Q: What is the target, and where does the binder sit?

A: It is the rhodanese domain of ubiquitin carboxyl-terminal hydrolase 4 from Saccharomyces cerevisiae. The binder, an antibody Fv, covers a largely hydrophobic patch of strands and helices bordered by charged loops. All structures and binding effects here are computed, not measured.

Q: Here is the target: SQMEILLIDIRSRLEFNKSHIDTKNIICLEPISFKMSYSDHDLEKKSLITSPNSEIKMFQSRNLFKFIILYTDANEYNVKQQSVLLDILVNHSFEKPISDDFTKIFILESGFPGWLKSNYGSQV

And the starting binder: VH: QVQLQQWGAGLLKPSETLSLTCAVYGGSFSGYYWSWIRQPPGKGLEWIGEINHKGGTLYNPSLKSRVTMSVDTSKNQFSLKVSSVTAADTAVYFCARADFLYRAMDVWGKGTTVTVSS VL: QSVLTQPPSASGTPGQRVSISCSGSSSNILLLNVWWYQQLPGTAPKLLIFGDIRRPSGVPDRFSGSKSGTSASLAISGLRSEDEADYYCAAFDISLSAGVFGTGTKVTVL

Structure prediction before any mutation:
């Protein structure tokens, strides 16, 4: 269903607009827009401020999804920021802590490059 | 380091309620999911469900109508109840800790054999 | 009707490489992580692989995981007699909202 999976693409908006995993519930969180000291509130107010309203709404509703899947690419900074986002969502959430709900967070370890090489890579 | 000890009645009659408890030693109770898994004789593993430290649960849909899990955070314990048991519930039951970040069941209890008489 | 299907058995001689497949679907392995567990006779399962490819501390690097699309694989290189055990893949399934174990593979060391 629509409320089963939320994907969070942790690449630049430019790269996201060029191509991304083709799914209904996906948002882009740019790696440069957040840091370790951020809370979930800071993500909504500072990291998503220029994002499309549909993406902001999906993030605000993140605890309604059973699964949140993070992915990025092979860029070392982006991989570091994926870990930072995971820590924020798990440990620094103030208003909607993932750790207090049954929402499960996973990392697509092979990232967007691995998706493109898979049997499902045409779904971009 | 972290250890799970489990106990409960091992012999039941049909229609009784299975009740098992698992205690957590040497580690934090919060920040993990606490799971029950069973294995019928000669068969594979079946995930029963999981519970977090706040009592939130997720159950195997095939068992959901008969399964209840609970936590007692003051004792670092979590429990499984399976109502209306039949011979099909005969199995070794394991408790396990699942890592919050990766959901990996990295610590397991030794198992409790439960037999439901025919 | 198994959600995650494995071959029932696999075998090899010491030193050989054995691979175990785990066939899933777009509702599990495609986007969600795969785990692998080893179960020696009469014991509880032991985690071998998490996050599709990662090894916990203490698991030898001759155990490796991989994933392509809706299928995952566990490889055991340099097979040893102590590797004789049952092996299970596992994943969460989106449609079931539940964890699922694979059907299991018995590895025999000849």
């Amino acid at each position: 269903s629509q409320m089963e999976i939320l994907l969070i693409d942790i690449r630049s908006r430019l790269e996201f607009n060029k191509s991304h995993i083709d799914t209904k519930n996906i948002i882009c969180l740019e790696p440069i827009s957040f840091k370790m000291s951020y809370s979930d509130h800071d993500l909504e107010k500072k990291s998503l401020i220029t994002s499309p309203n549909s993406e902001i709404k999906m993030f605000q509703s993140r605890n309604l999804f059973k699964f949140i899947i993070l992915y990025t690419d092979a860029n070392e900074y982006n991989v570091k920021q994926q870990s930072v986002l995971l820590d924020i969502l798990v440990n620094h959430s103030f208003e909607k802590p993932i750790s207090d709900d049954f929402t499960k967070i996973f990392i697509l370890e092979s990232g967007f490059p691995g998706w493109l090489k898979s049997n499902y890579g045409s779904q971009v | 380091q972290v250890q799970l000890q489990q106990w409960g009645a091992g012999l039941l009659k049909p229609s009784e309620t299975l009740s098992l408890t698992c205690a957590v030693y040497g580690g934090s109770f919060s920040g993990y999911y606490w799971s029950w898994i069973r294995q019928p004789p000669g068969k594979g593993l079946e995930w029963i469900g999981e519970i977090n430290h706040k009592g939130g649960t997720l159950y195997n849909p095939s068992l959901k109508s008969r399964v209840t899990m609970s936590v007692d955070t003051s004792k670092n314990q979590f429990s499984l109840k399976v109502s209306s048991v039949t011979a099909a519930d005969t199995a070794v039951y394991f408790c396990a800790r699942a890592d919050f970040l990766y959901r990996a069941m990295d610590v397991w209890g030794k198992g409790t054999t439960v037999t439901v008489s025919s | 009707q198994s959600v995650l299907t494995q071959p029932p058995s696999a075998s090899g001689t010491p030193g050989q490489r054995v691979s175990i497949s785990c066939s899933g679907s777009s509702s599990n392995i495609l986007l969600l992580n795969v785990w692998w567990y080893q179960q020696l006779p009469g014991t509880a399962p032991k985690l071998l692989i998490f996050g599709d490819i990662r090894r916990p501390s203490g698991v030898p690097d001759r155990f490796s995981g991989s994933k392509s699309g809706t299928s995952a694989s566990l490889a055991i290189s340099g097979l040893r007699s102590e590797d004789e055990a049952d092996y299970y893949c596992a994943a969460f399934d989106i449609s079931l909202s539940a964890g699922v174990f694979g059907t299991g593979t018995k590895v025999t060391v000849l």

How are residues named?

A: Numbering is sequential along each chain, not by an antibody scheme. Binder residues are marked heavy or light; all others are the target's.

Q: Tell me what light N33Y+F92Y does to affinity for the target.

A: Raises it, by prediction, making this the current lead. In CDR-L1, light Tyr33 keeps the asparagine's hydrogen bond to the Ile107 backbone and adds packing against Phe106 and Ile107. In CDR-L3, light Tyr92 touches Phe67, Lys104 and Phe106, as phenylalanine does. The added packing may explain the gain, though neither change is isolated.

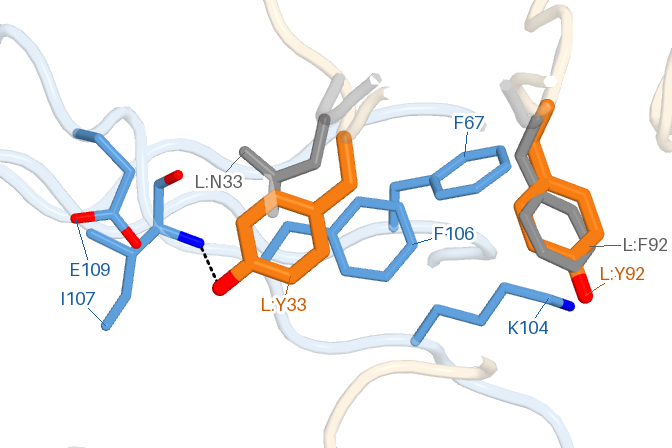
Light N33Y+F92Y near Phe67, Lys104, Phe106 and Ile107, with old side chains gray, new ones orange and target residues blue. Only one of the repeated predictions is pictured each time, with dashes for its possible hydrogen bonds; the text follows the consensus of the predictions, so the two can differ.

Q: Suppose heavy Y33R + light S26R were present. Would the current lead become a poorer binder?

A: Yes, a far poorer one is predicted, with no reliable pose. In the lead, heavy Tyr33 of CDR-H1 meets Phe102 and hydrogen-bonds to the Asp101 backbone, while light Ser26 rests against Tyr120. Long, charged arginines may fit badly at either spot.

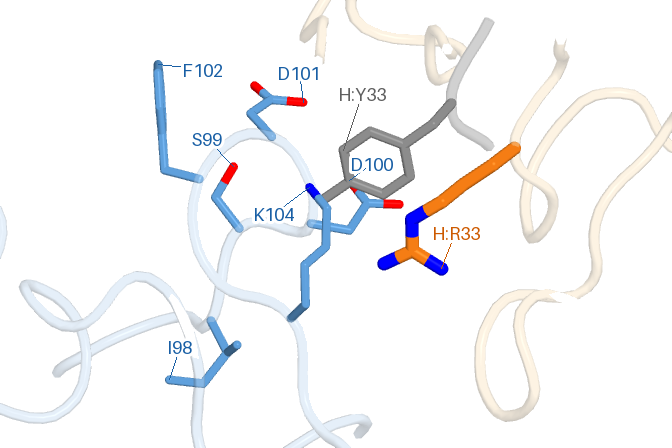
Heavy Y33R near Asp100, Asp101 and Phe102.

Q: Can you tell me whether light Y33N+I94L damages the interface?

A: Yes, predicted binding suffers. Light Asn33 keeps the backbone bond but gives up the ring's packing. In CDR-L3, light Leu94 still reaches Ile5 and Phe67 but loses Glu4. Either loss could matter.

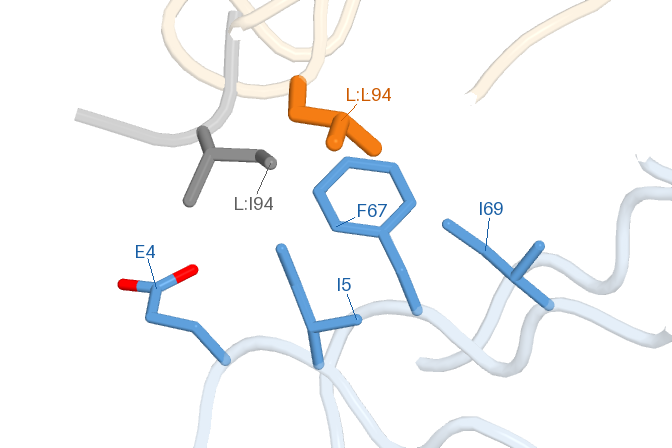
Light I94L near Glu4, Ile5 and Phe67.

Q: I'd welcome your opinion on whether heavy I51L + light Y92L pushes affinity up or down.

A: Sharply down, in the prediction. Heavy Ile51 in CDR-H2 only grazes Phe102, whereas light Tyr92 lies against Phe67, Lys104 and Phe106. Losing that broad ring seems the likelier cause, but there is no dependable pose to inspect.

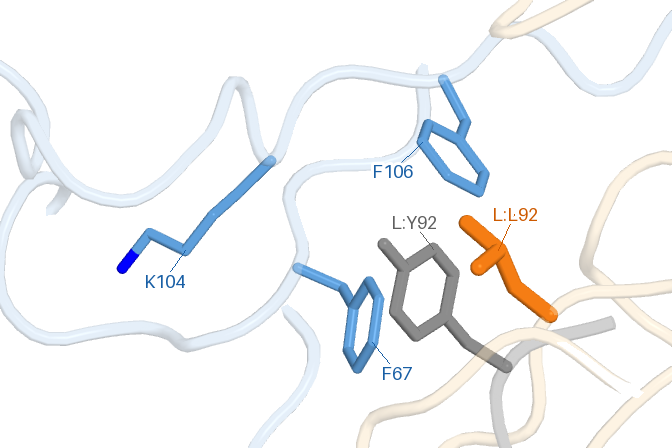
Light Y92L near Phe67, Lys104 and Phe106.

Q: Does heavy N52R + light I94L weaken or strengthen the association?

A: It is predicted to weaken it greatly, leaving the binder's placement uncertain. In the lead, heavy Asn52 of CDR-H2 touches Phe102, and light Ile94 fits against Glu4, Ile5 and Phe67. These contacts do not explain so large a drop.

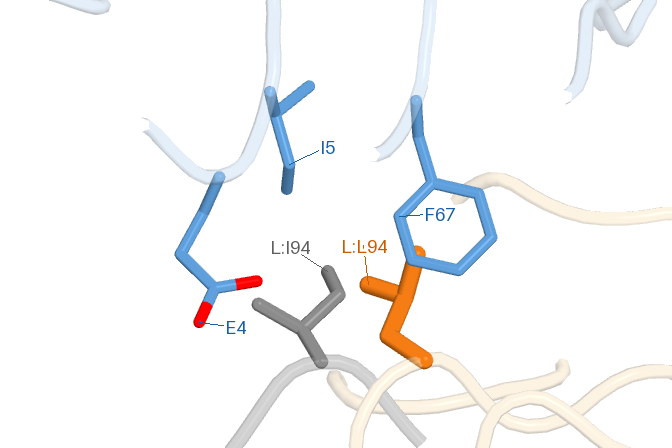
Light I94L beside Glu4, Ile5 and Phe67.

Q: What does heavy N52R+R103Q do to affinity?

A: Raises it, as modelled, and both changes join the current lead. Heavy Arg52 keeps the Phe102 contact and adds hydrogen bonds to the backbone of Ile98, Asp101 and Phe102. In CDR-H3, heavy Gln103 replaces a positive charge beside Lys104 with a hydrogen bond to it, and bonds to the backbone of Ile105 instead of Thr103. Both changes plausibly help, although heavy Arg52 brings its own charge near Lys104.

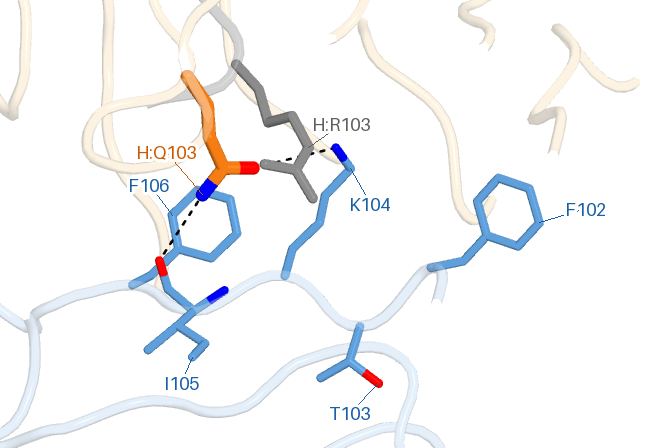
Heavy R103Q near Thr103, Lys104, Ile105 and Phe106.

Q: Suppose heavy E50W + light Y92L were present. Would binding be poorer?

A: Yes, predicted binding is far poorer, and no trustworthy pose emerges. The pair removes heavy Glu50's salt bridge to Lys104 and light Tyr92's hydrogen bond to it, perhaps leaving that lysine's charge poorly compensated.

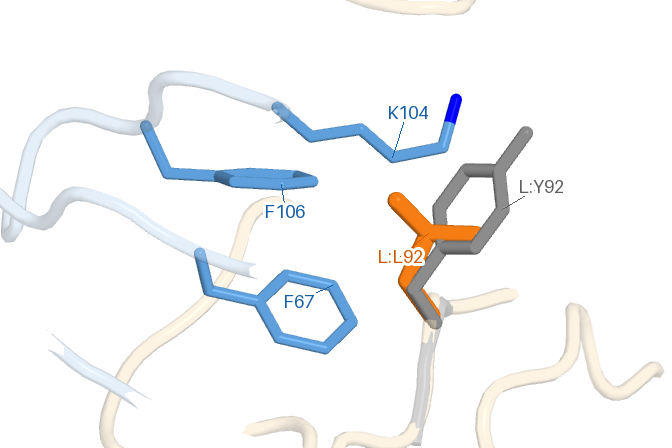
Light Y92L laid onto the earlier design's pose, near Phe67, Lys104 and Phe106.

Q: Does heavy Q103N + light Y33N damage the interface?

A: Yes, binding is expected to suffer. The shorter heavy Asn103 still bonds to Lys104 but loses its packing there and the Ile105 backbone bond. Light Asn33 bonds to the backbone of Ile107 and Glu109 but no longer lies against Phe106 and Ile107. The pose shifts, and the smaller side chains seem to fill the site less well.

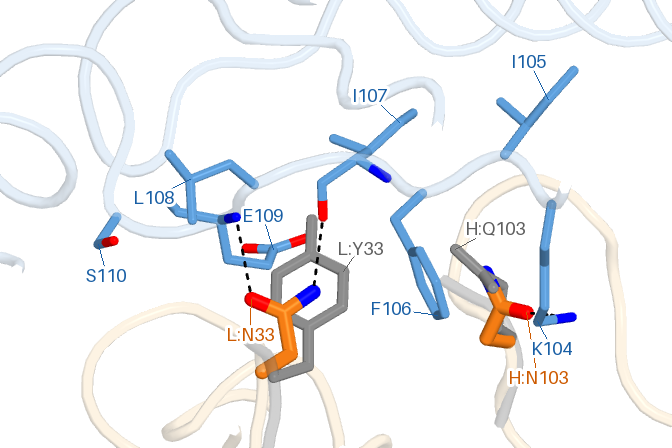
Heavy Q103N + light Y33N along Lys104 to Ser110, with the old binder laid onto the new pose.

Q: Would light L31Q+I94N push affinity up or down?

A: Far down, by prediction, with no convincing bound arrangement. In the lead, light Leu31 covers Ile69 and Trp115, and light Ile94 covers Ile5 and Phe67. Polar amides probably suit these greasy surfaces poorly.

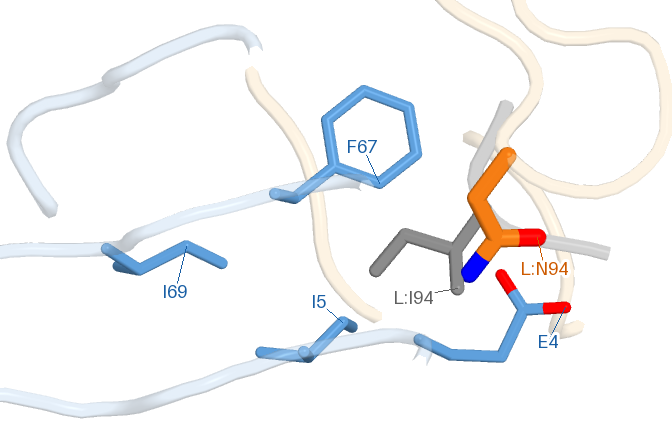
Light I94N near Ile5, Phe67 and Ile69.

Q: Does heavy L101H + light L31I weaken or strengthen the association?

A: Weakens it, as computed. In CDR-H3, heavy His101 keeps Leu86 and gains a hydrogen bond to Asp87, but loses Val90. Light Ile31 keeps Trp115 but loses Ile69. The new bond apparently cannot repay the lost hydrophobic contact.

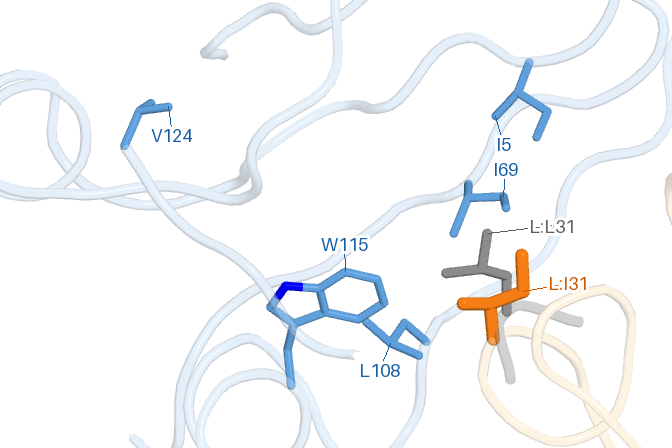
Light L31I near Ile69, Trp115 and Val124.

Q: Tell me what heavy L101F + light S97F does to affinity.

A: Lowers it, in the prediction. Heavy Phe101 stays on Leu86 but trades Val90 for Ser83 and Ile107. In CDR-L3, light Phe97 exchanges serine's hydrogen bond to Lys66 for packing against Glu4, Lys66 and Phe67. The binder shifts and light Tyr33 leaves Phe106, suggesting that the added bulk disturbs the fit.

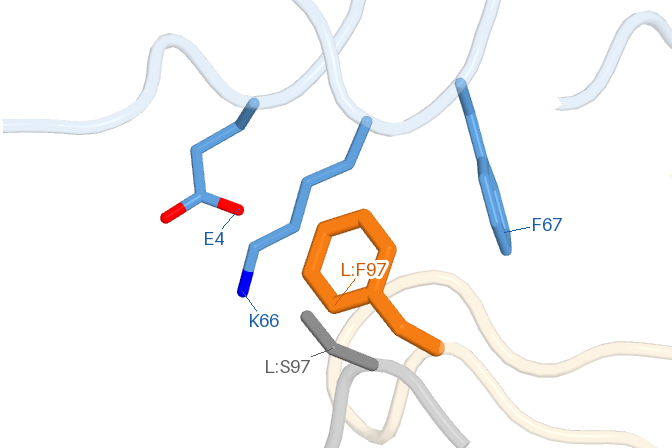
Light S97F near Glu4, Lys66 and Phe67.

Q: With heavy R52Y + light Y33F, would this be a poorer binder?

A: Yes, a poorer one is predicted. Heavy Tyr52 abandons arginine's backbone bonds to touch Val90 and bond with Asn91. Light Phe33, lacking the hydroxyl, loses the Ile107 backbone bond, and it leaves Phe106. The pose moves, so those bonds may help position the binder.

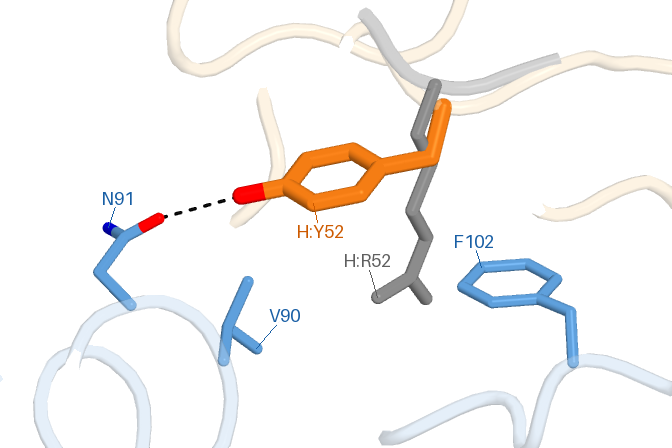
Heavy R52Y near Val90, Asn91 and Phe102, with the old binder laid onto the new pose.

Q: Can you tell me whether heavy E50D + light L32F damages the interface?

A: Yes, predicted binding suffers badly, and the pose is unresolved. Aspartate may be too short to keep heavy Glu50's salt bridge with Lys104, and phenylalanine may crowd light Leu32's place among Phe67, Ile69 and Phe106.

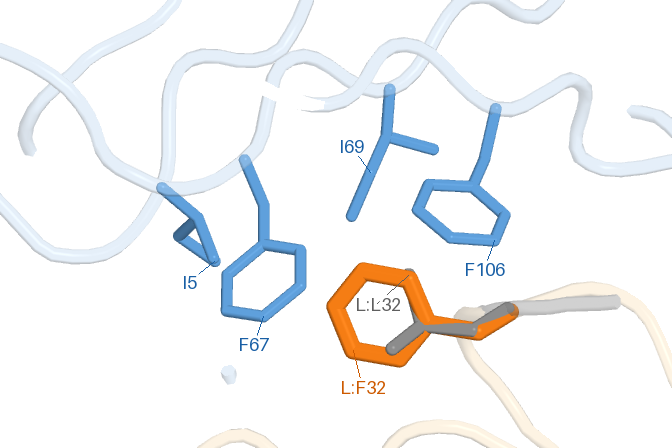
Light L32F laid onto the earlier design's pose, near Phe67, Ile69 and Phe106.

Q: In your opinion, does heavy F100K+Q103Y push affinity up or down?

A: Up, by prediction, and this becomes the current lead. In CDR-H3, heavy Lys100 keeps the Val90 contact and trades Ile98 and Ser99 for a salt bridge with the target's Asp100. Heavy Tyr103 loses glutamine's bond to Lys104 but retains the Ile105 backbone bond and lies along Lys104, Ile105 and Phe106. Each offers a nonpolar body with a polar tip, which may suit this mixed surface.

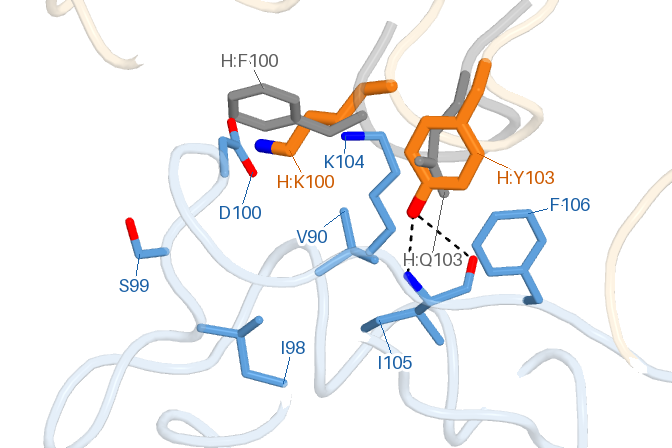
Heavy F100K+Q103Y near Val90, Asp100, Lys104, Ile105 and Phe106.

Q: Does light Y33N+G51R weaken or strengthen the association?

A: Neither appreciably, as modelled, so the current lead stays. In CDR-L2, light Arg51 touches Ile107 and forms a salt bridge with Glu109, which glycine hardly reaches. Light Asn33 keeps Phe106 and the backbone bond but loses packing against Ile107, while light Leu31 leaves Trp115 and Val124. The gains and losses may cancel.

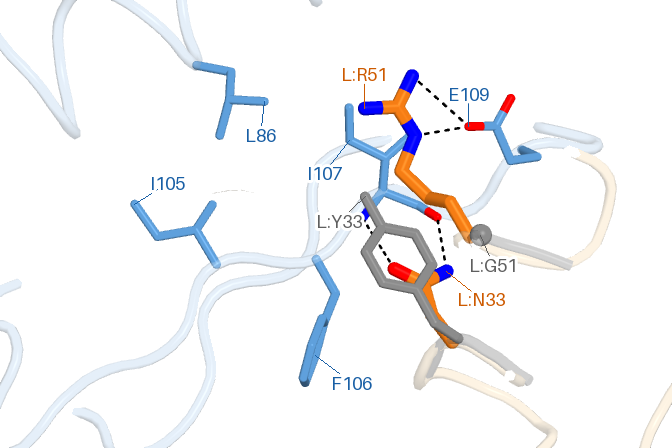
Light Y33N+G51R near Phe106, Ile107 and Glu109.

Q: What does heavy K100F + light I94V do to affinity?

A: Lowers it, by prediction. Heavy Phe100 keeps Val90 but cannot pair with the target's Asp100. Light Val94 retains Ile5 and Phe67 and adds Glu4, so the missing salt bridge is the likelier cause, though it is not isolated.

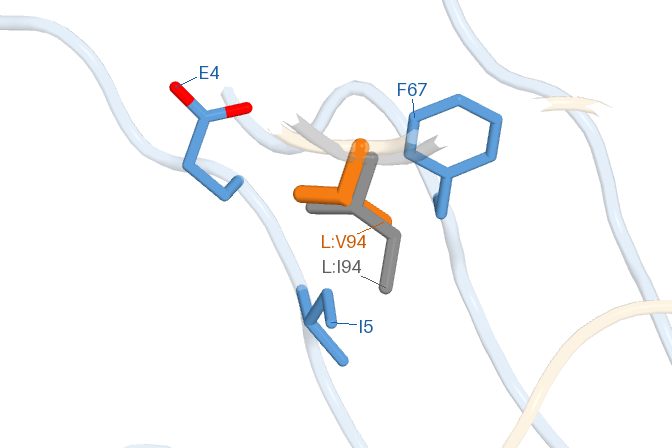
Light I94V near Glu4, Ile5 and Phe67.

Q: Which design is best overall?

A: The one carrying heavy N52R+F100K+R103Y and light N33Y+F92Y. It is predicted to bind far better than the start, with a confidently modelled interface.

Its sequence is: VH: QVQLQQWGAGLLKPSETLSLTCAVYGGSFSGYYWSWIRQPPGKGLEWIGEIRHKGGTLYNPSLKSRVTMSVDTSKNQFSLKVSSVTAADTAVYFCARADKLYYAMDVWGKGTTVTVSS VL: QSVLTQPPSASGTPGQRVSISCSGSSSNILLLYVWWYQQLPGTAPKLLIFGDIRRPSGVPDRFSGSKSGTSASLAISGLRSEDEADYYCAAYDISLSAGVFGTGTKVTVL

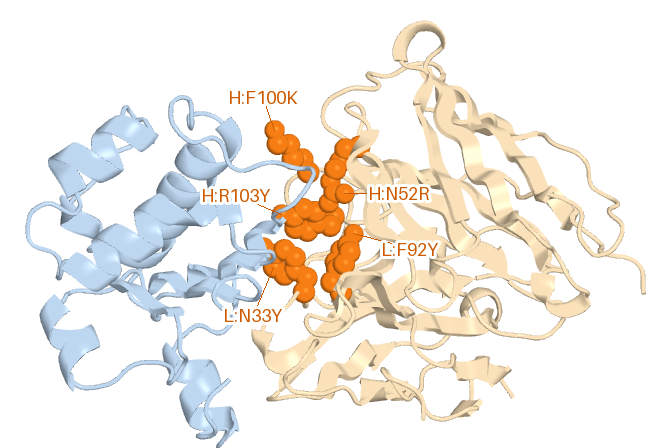
The final complex, with the target pale blue, the binder pale orange and side chains that differ from the start as orange spheres.

Q: What does this target want from a binder?

A: The predictions favor tyrosines along the strand from Lys104 to Ile107: heavy Tyr103 and light Tyr33 both pack and bond to its backbone, with light Tyr92 packing alongside. They favor heavy Glu50 opposite Lys104, heavy Lys100 opposite Asp100, and heavy Tyr33 and heavy Arg52 as hydrogen-bond donors to the Asp100 loop.

The hydrophobic surfaces appear to prefer well-fitted aliphatic side chains: heavy Leu101 on Leu86 and Val90, light Leu30 and light Leu31 on Trp115, and light Leu32 and light Ile94 around Phe67. The predictions discourage making these contacts polar or bulkier, removing the ring of light Tyr92, or disturbing the salt bridges. Because the changes come in pairs, each single-position preference remains an inference.